A lone tryptophan sits on one of the strands that form the binding site of this target, a PRC-barrel domain-containing protein from Methanomassiliicoccales. Its partner here is a 65-residue minibinder with three helices and a short strand. Every structure and every verdict on binding comes from computation, and none from measurement.

Target sequence: MELSSVDKKRVISKDGRELGVLYGSTIDTGKWTVLHILVNVSKDAAKELHIKKKLFKPIIINVSTDLVAVVGDVIQLRSTMKELDELF

Starting binder: DAELQAERASLGAEPVGGPHVRVFTLAQLRALYRVLRRQLRRMRPSPERRRMRAVLDFFRALLSN

Computed backbone of the complex, before any changes:
């Protein structure tokens, strides 16, 4: 398929694990600085990060742009899943 | 959305903010991208314009395939 019905980049940890998909961003519009990306965390990643799932609600986390290594076909983070778990 | 903000805080992510910190979904980022591109064309060179250009470039990367 050339176009997905979901046009959201996957977010991948340093160790190659999927955290989730891009959901949005936080921006300081006074200073024009991108502070975070927002990630809709996958079910599997939520388990690994010990994030409590809520029925019928997505899990959205803020990931500092300092942790973003590359934005390409996917968003590659500079943190492993374990390092992300320690942050949250 | 107050509920979404509370959930982010409960997950341990600390908001970095002032009165101008805003949360944007992908659709809102696409809209903001278009607005920023038009606005930048009308601005004279300035430190603010350079910062806005950097945001635009980051959004272009986030939103492109």
């Amino acid at each position: 398929m050339e176009l997905s019905s979901v046009d959201k980049k996957r977010v991948i940890s340093k160790d190659g694990r999927e955290l989730g998909v891009l959901y949005g961003s936080t921006i300081d519009t006074g200073k024009w600085t991108v502070l975070h990306i927002l990630v809709n965390v996958s079910k599997d990643a939520a388990k690994e990060l010990h994030i409590k799932k809520k029925l019928f609600k997505p899990i959205i986390i803020n990931v500092s742009t300092d942790l973003v290594a590359v934005v390409g076909d996917v968003i590659q983070l500079r943190s492993t899943m374990k390092e992300l778990d320690e942050l949250f | 959305d107050a509920e979404l903000q509370a959930e982010r805080a409960s997950l341990g992510a600390e908001p970095v903010g002032g009165p101008h910190v805003r949360v944007f979904t992908l659709a809102q980022l696409r809209a903001l991208y278009r607005v920023l591109r038009r606005q930048l064309r009308r601005m004279r060179p300035s430190p603010e314009r350079r910062r806005m250009r950097a945001v635009l470039d980051f959004f272009r990367a986030l939103l492109s395939n």

At the start, the binder's strand pairs with the backbone of target Ser25 and Ile27, while its second and third helices cover target Trp32 and neighbouring nonpolar residues. Each trial mutates the best design so far, called the incumbent, and is judged against it. Mutations carry forward only when they produce a new incumbent.

Q: In trial 1, does Thr25Asn/Arg51Gly make the design a weaker binder?

A: No, predicted binding is about unchanged. Binder position 25 only grazes target Tyr23 and Gly24 with either side chain. Binder Arg51, in the third helix, hydrogen-bonds to the backbone of target Lys31, and glycine gives that up, suggesting that the bond contributes little.

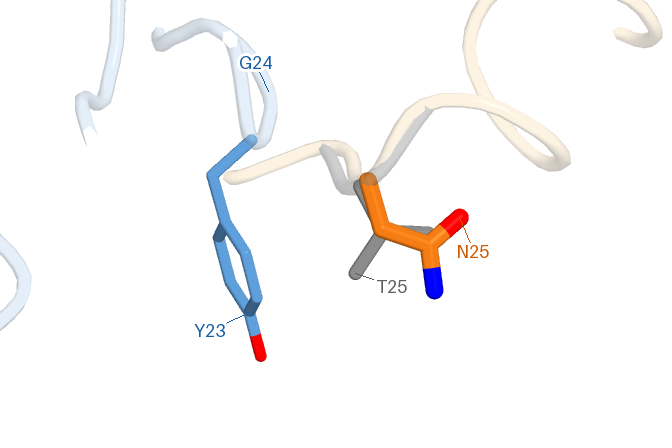
Thr25Asn beside target Tyr23 and Gly24, with the old side chain in gray, the new one in orange and target residues in blue. Throughout, dashed lines are the polar contacts of just the one model drawn; the discussion ignores those that don't recur across predictions.

Q: Is the trial 2 variant, Arg22Pro/Glu48Asp, worth synthesizing for tighter binding?

A: No, it is predicted to bind far worse. Binder Pro22 keeps a backbone bond to target Ile27, but nearby binder His20 loses a hydrogen bond to target Thr29 and its contact with Gly30. Proline lacks an amide hydrogen and fits strands poorly, so it is a likelier cause than the change at binder position 48, which had only brushed target Trp32.

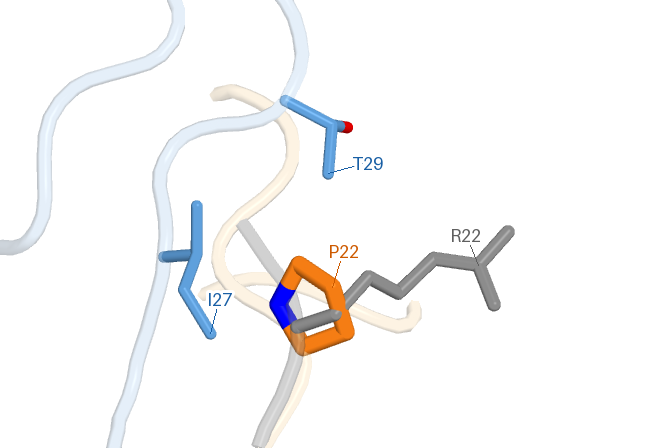
Arg22Pro with target Ile27 and Thr29.

Q: If we make Val16Phe/Ala61Trp in trial 3, do we lose affinity?

A: Yes, predicted affinity falls. In the binder's third helix, Trp61 rests against target Val71 just as alanine did, while loop residue 16 trades a faint touch on target Leu35 for one on Asn62. Both add bulk without gaining a firm new partner, but the contacts do not reveal which is costly.

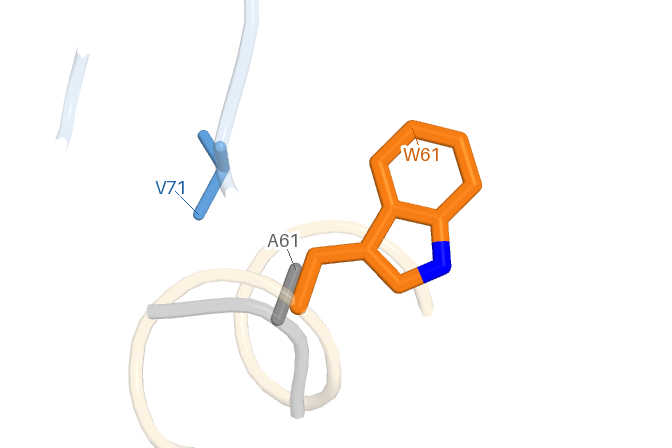
Ala61Trp next to target Val71.

Q: If Leu32Tyr/Leu56Ala were made, as in trial 4, would binding suffer?

A: No, modelled binding improves, and this becomes the incumbent. Binder Leu32, in the second helix, had no stable contact, whereas tyrosine reaches target Trp32. Binder Val55 also gains target Ile27, and binder Phe58 gains target Val71. The meeting of aromatic rings may help, but so may binder Ala56, which stays off the target yet could let the helices settle differently.

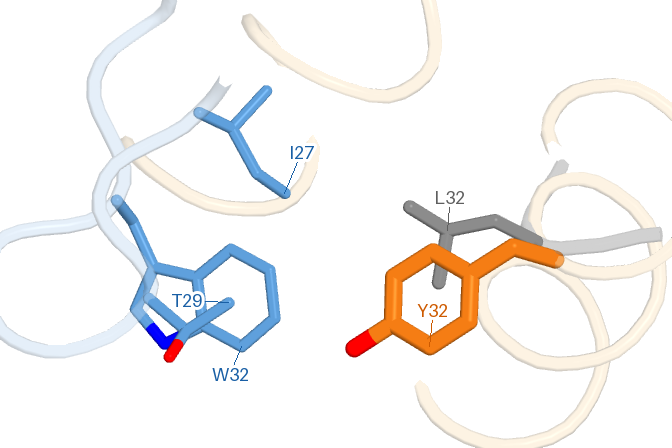
Leu32Tyr among target Ile27, Thr29 and Trp32.

Q: Does Val23Asn/Phe59Met, in trial 5, leave affinity where it was?

A: No, predicted affinity increases, and both mutations join the incumbent. On the binder's strand, Val23 merely leaned against target Thr26. Asparagine hydrogen-bonds to it and also touches target Leu38. Giving the threonine a polar partner is a plausible source of the gain, though binder Met59, which keeps the contact with target Ile27, may share the credit.

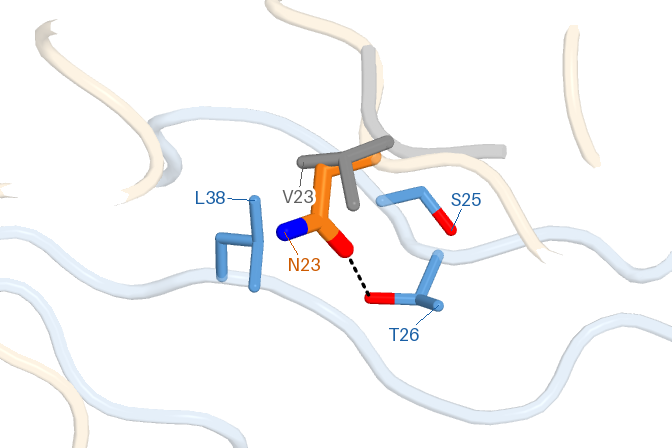
Val23Asn with target Ser25, Thr26 and Leu38.

Q: In trial 6, does Val55Ile/Ala61Leu render the binder less effective?

A: Yes, it is predicted to be less effective. Binder Ile55 meets the same target residues as valine (Ile27, Trp32, Thr33 and Val34), but Leu61 only skims target Val71. Between them, binder Phe58 loses target Ile37 and Thr65, and binder Met59 loses target Ile27. Together, the larger side chains may prop the third helix away from the surface.

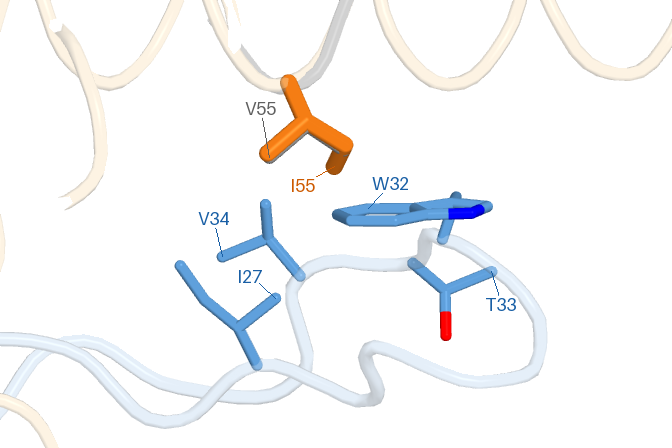
Val55Ile against target Ile27, Trp32, Thr33 and Val34.

Q: Does Ala6Trp/Val21Tyr make for a weaker binder in trial 7?

A: Yes, the prediction is weaker binding. Binder Trp6 adds contacts from the first helix to target Leu38 and Ile60, while Tyr21 on the binder's strand keeps target Leu35 but loses Asp28. A compact, strand-favoring valine may fit better here, although either mutation could be responsible. Extra contacts alone do not ensure a better design.

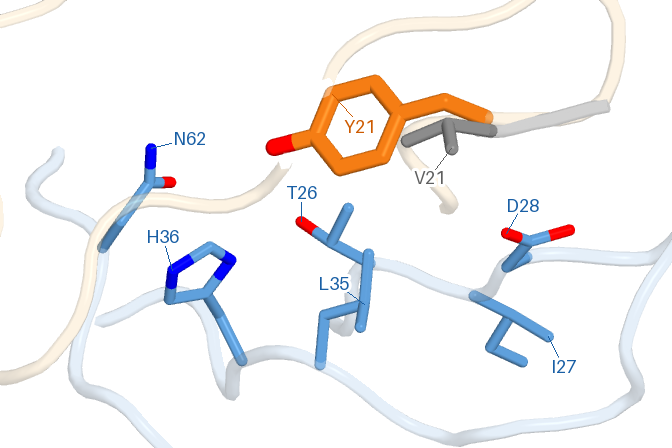
Val21Tyr with nearby target residues, including Asp28 and Leu35.

Q: Would Arg8Lys/Leu26Glu, the trial 8 variant, be worth making for a tighter grip?

A: Probably not, as computed binding looks unchanged. Binder position 8 stays clear of the target. Binder Glu26, at the start of the second helix, gives up leucine's packing with target Lys8, Leu22 and Tyr23 but keeps the backbone bond to Tyr23. That bond may matter more than the side chain.

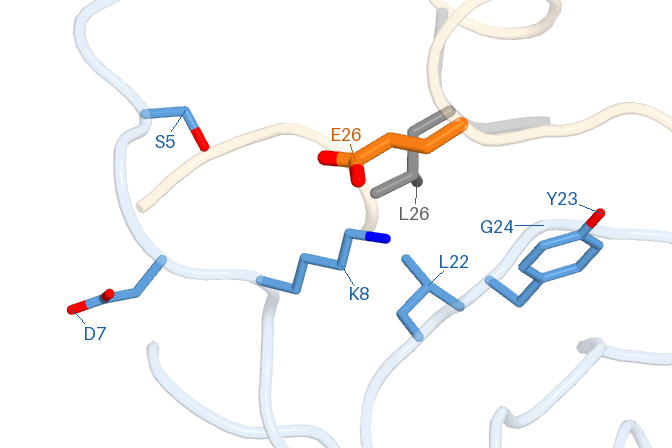
Leu26Glu near target Lys8, Leu22 and Tyr23.

Q: If we introduce Ser10Leu/Leu62Arg in trial 9, does it cost affinity?

A: Yes, predicted affinity falls sharply. Binder Leu62, late in the third helix, nestles among target Leu22, Ile37 and Val71, and arginine retains only Leu22. Binder Phe58 and Met59 also lose target Ile37 and Ile27, respectively. A charge forced into this greasy patch probably does the damage, though binder Leu10, newly touching target Trp32, cannot be cleared.

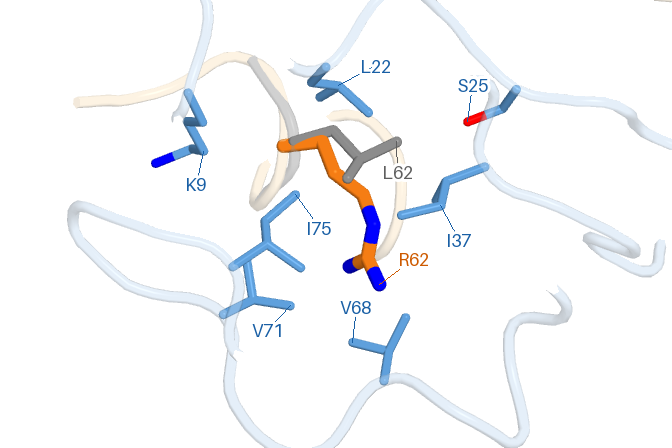
Leu62Arg amid target residues including Leu22, Ile37, Val71 and Ile75.

Q: Would binding suffer with Leu62Val/Ser64Asn in trial 10?

A: No, it is expected to hold steady. Binder Val62 no longer reaches target Ile37 but keeps Leu22 and Val71, and binder Asn64 preserves the backbone hydrogen bond to target Lys9. Set beside the arginine result, this suggests that nonpolar character matters more at position 62 than exact size.

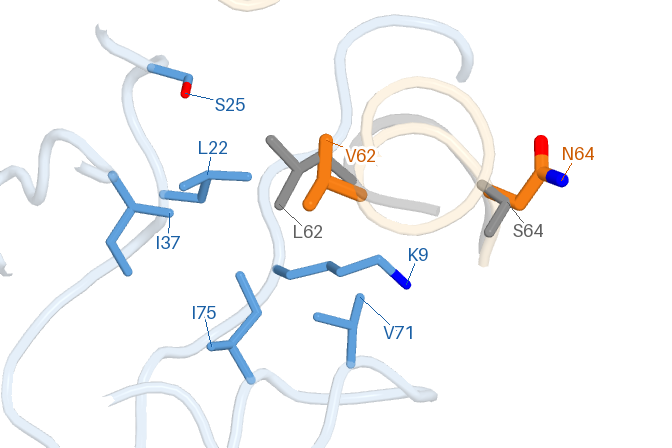
Leu62Val/Ser64Asn with target Lys9, Leu22, Ile37 and Val71.

Q: Does Leu11Tyr/His20Ser leave affinity intact in trial 11?

A: Yes, modelled affinity is intact. Binder position 11 makes no lasting contact before or after. In the loop leading into the binder's strand, Ser20 keeps the backbone bonds to target Thr29 and exchanges histidine's packing for hydrogen bonds to target Asp28 and the Gly30 backbone, apparently an even trade.

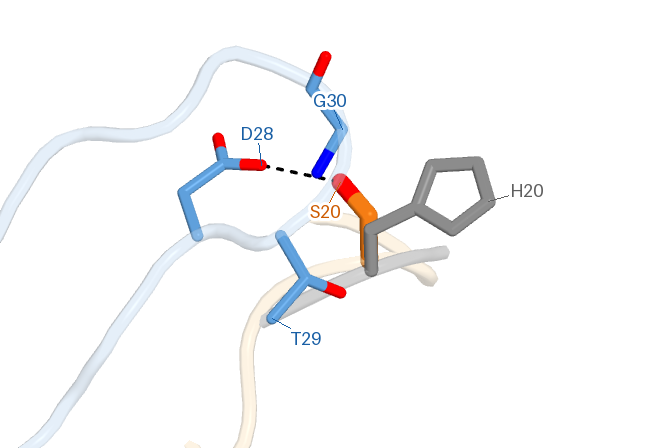
His20Ser beside target Asp28, Thr29 and Gly30.

Q: In trial 12, is the binder less effective with Leu4Val/Glu14Arg?

A: No, it is predicted to be about equally effective. Binder position 4, in the first helix, and position 14, in the following loop, engage the target in neither form. That probably explains why even a charge reversal makes little difference.

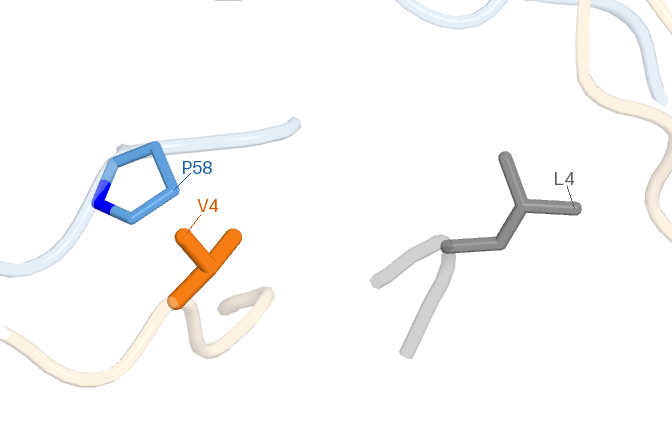
Leu4Val near target Pro58, with the old binder laid onto the new pose.

Q: Does Leu11Asn/Ala13His weaken the binder in trial 13?

A: No, computed binding stays much the same. In the starting design, binder Leu11 lay against target Ile51 and Ile61, and binder Ala13 against target Asn62. The incumbent has neither attachment and the replacements form none, so there seems little to lose.

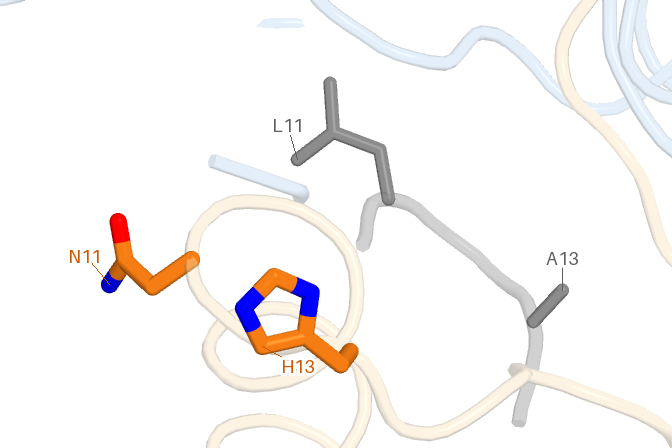
Leu11Asn/Ala13His, with the old binder laid onto the new pose and no target residue close enough to draw.

Q: Is Arg8Val/Tyr32Leu, from trial 14, worth synthesizing if tighter binding is the goal?

A: Yes, likely so: predicted binding improves, making this the incumbent. Binder Arg8 had no settled contact, but valine lies against target Thr29 and Trp32, and binder Gln5 gains a hydrogen bond to the Thr29 backbone. Binder position 32 returns to leucine, losing target Thr29 but still touching the tryptophan. Replacing a long, charged side chain with a nonpolar one may let the first helix dock. The tyrosine from trial 4 is evidently dispensable in this setting.

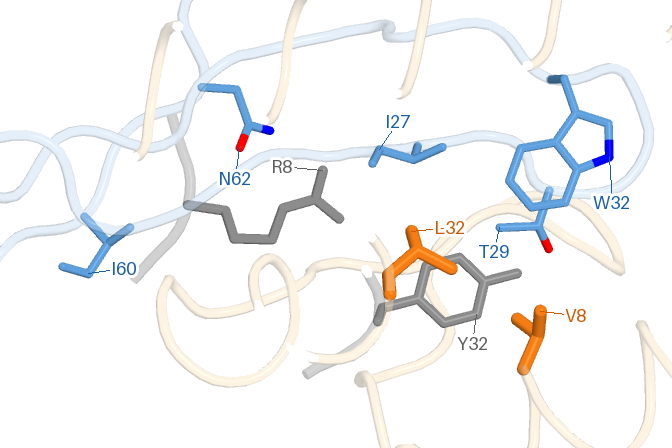
Arg8Val/Tyr32Leu with target residues including Ile27, Thr29 and Trp32.

Q: Do we lose affinity with Val8Ile/His20Tyr in trial 15?

A: No, predicted affinity is kept. Binder Ile8 covers target Thr29 and Trp32 as valine did, and binder Tyr20 reproduces histidine's contacts with target Thr29 and Gly30. Histidine, serine and tyrosine all serve at position 20, consistent with a role played mainly by the backbone.

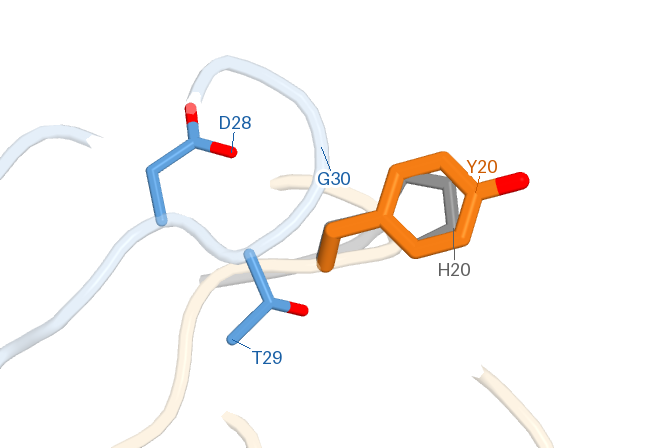
His20Tyr alongside target Asp28, Thr29 and Gly30.

Q: If Val8Leu/Ala61Leu were made, as in trial 16, would binding suffer?

A: No, it is predicted to hold steady. Binder Leu8 maintains the contacts with target Thr29 and Trp32, and binder Leu61 sits against target Val71. Since leucine is tolerated at 61 here, the loss in trial 6 may reflect Val55Ile or that particular combination, although the incumbent has changed in between.

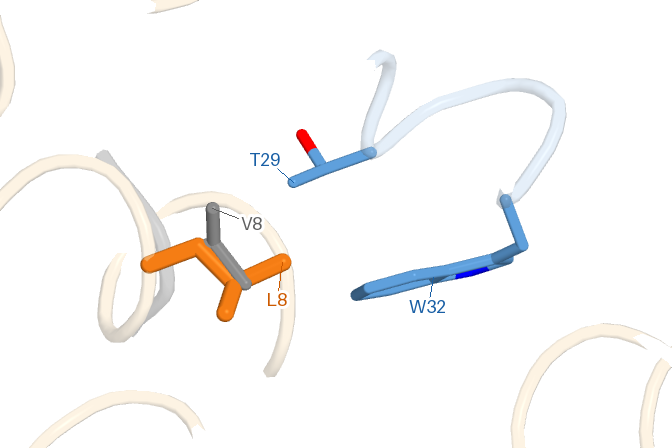
Val8Leu against target Thr29 and Trp32.

Q: In trial 17, does Arg22Tyr/Gln39Arg leave affinity intact?

A: Yes, computed affinity is preserved. Binder Tyr22 keeps the backbone pairing with target Ile27, and binder position 39, in the second helix, stays out of the interface. Arginine thus appears unnecessary at 22, which supports reading trial 2 as a problem with proline.

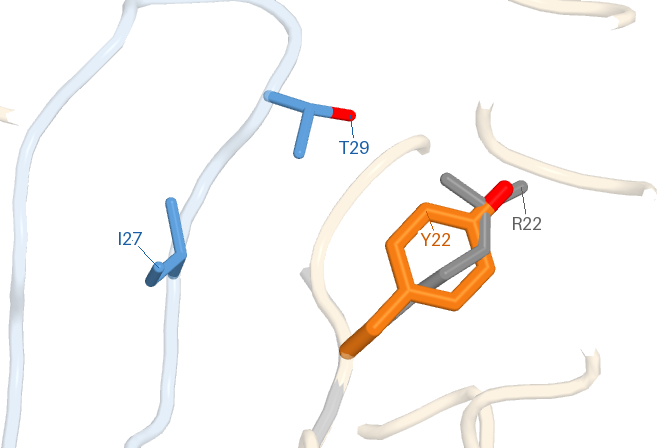
Arg22Tyr with target Ile27 and Thr29.

Q: Does Phe24Trp/Leu32Phe render the binder less effective in trial 18?

A: No, it is modelled as about equally effective. Binder Trp24 retains the backbone bond to target Ser25 and the contact with Ile27, but loses Thr29. Binder Phe32 spreads across target Ile27, Thr29 and Trp32, while binder Val8 lets go of the latter two. The larger rings seem to redistribute coverage of the same surface.

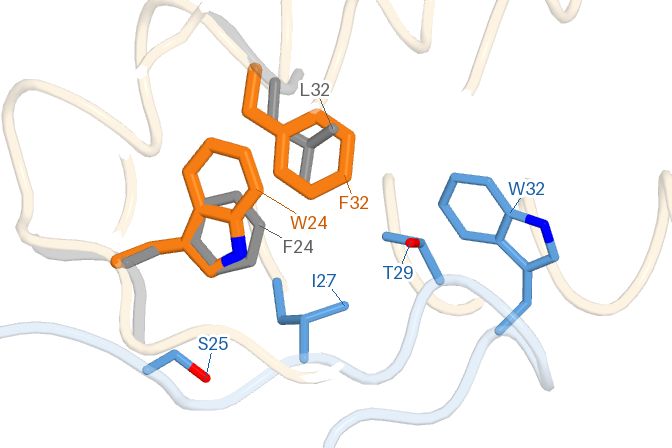
Phe24Trp/Leu32Phe among target Ser25, Ile27, Thr29 and Trp32.

Q: In trial 19, does Leu26Arg/Ala61Gln make the design a weaker binder?

A: No, predicted binding is essentially unchanged. Binder Arg26 brings a like charge near target Lys8 but preserves the backbone bond to Tyr23. Binder Gln61 stays against target Val71 and adds a backbone hydrogen bond to target Lys9. Any repulsion appears to be small or offset.

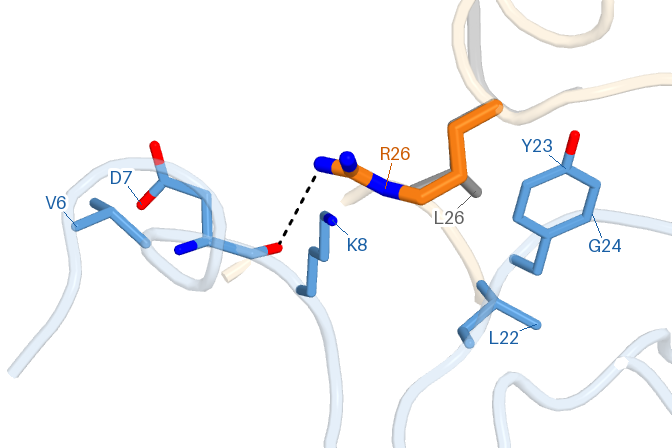
Leu26Arg near target Lys8, Leu22 and Tyr23.

The best design overall is the incumbent from trial 14, which is predicted to bind far better than the start. It carries Arg8Val/Val23Asn/Leu56Ala/Phe59Met, with position 32 back at its original leucine.

Final binder: DAELQAEVASLGAEPVGGPHVRNFTLAQLRALYRVLRRQLRRMRPSPERRRMRAVADFMRALLSN

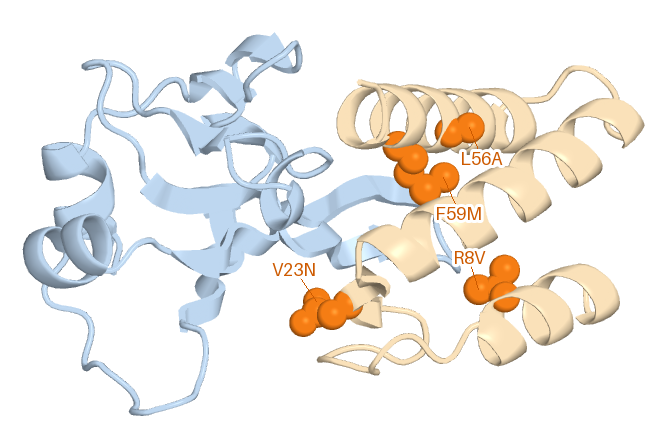
The whole final complex, with the target in pale blue, the binder in pale orange and side chains that differ from the start as orange spheres.

The predictions favor a binder that pairs with the target's exposed strand edge, with binder positions 20, 22, 24 and 26 making backbone bonds to target Thr29, Ile27, Ser25 and Tyr23. Side chains can vary widely at 20 and 26, arginine or tyrosine serves at 22, and phenylalanine or tryptophan at 24. Between them, the favored designs have a compact valine at 21 and an asparagine at 23 that hydrogen-bonds to target Thr26.

They also favor nonpolar cover for target Trp32 and Ile27. On the binder, that means valine, isoleucine or leucine at 8 and a hydrophobic residue at 32, along with Leu36, Met52, Val55 and Met59. Further along, binder Phe58 and an aliphatic residue at 62 cover the patch around target Leu22, Ile37 and Val71.

The features to avoid in the binder, each inferred from paired mutations, are above all proline in the strand and arginine at 62. Predicted binding is also weaker in variants that add bulk at 21 or 55 or put tryptophan at 61.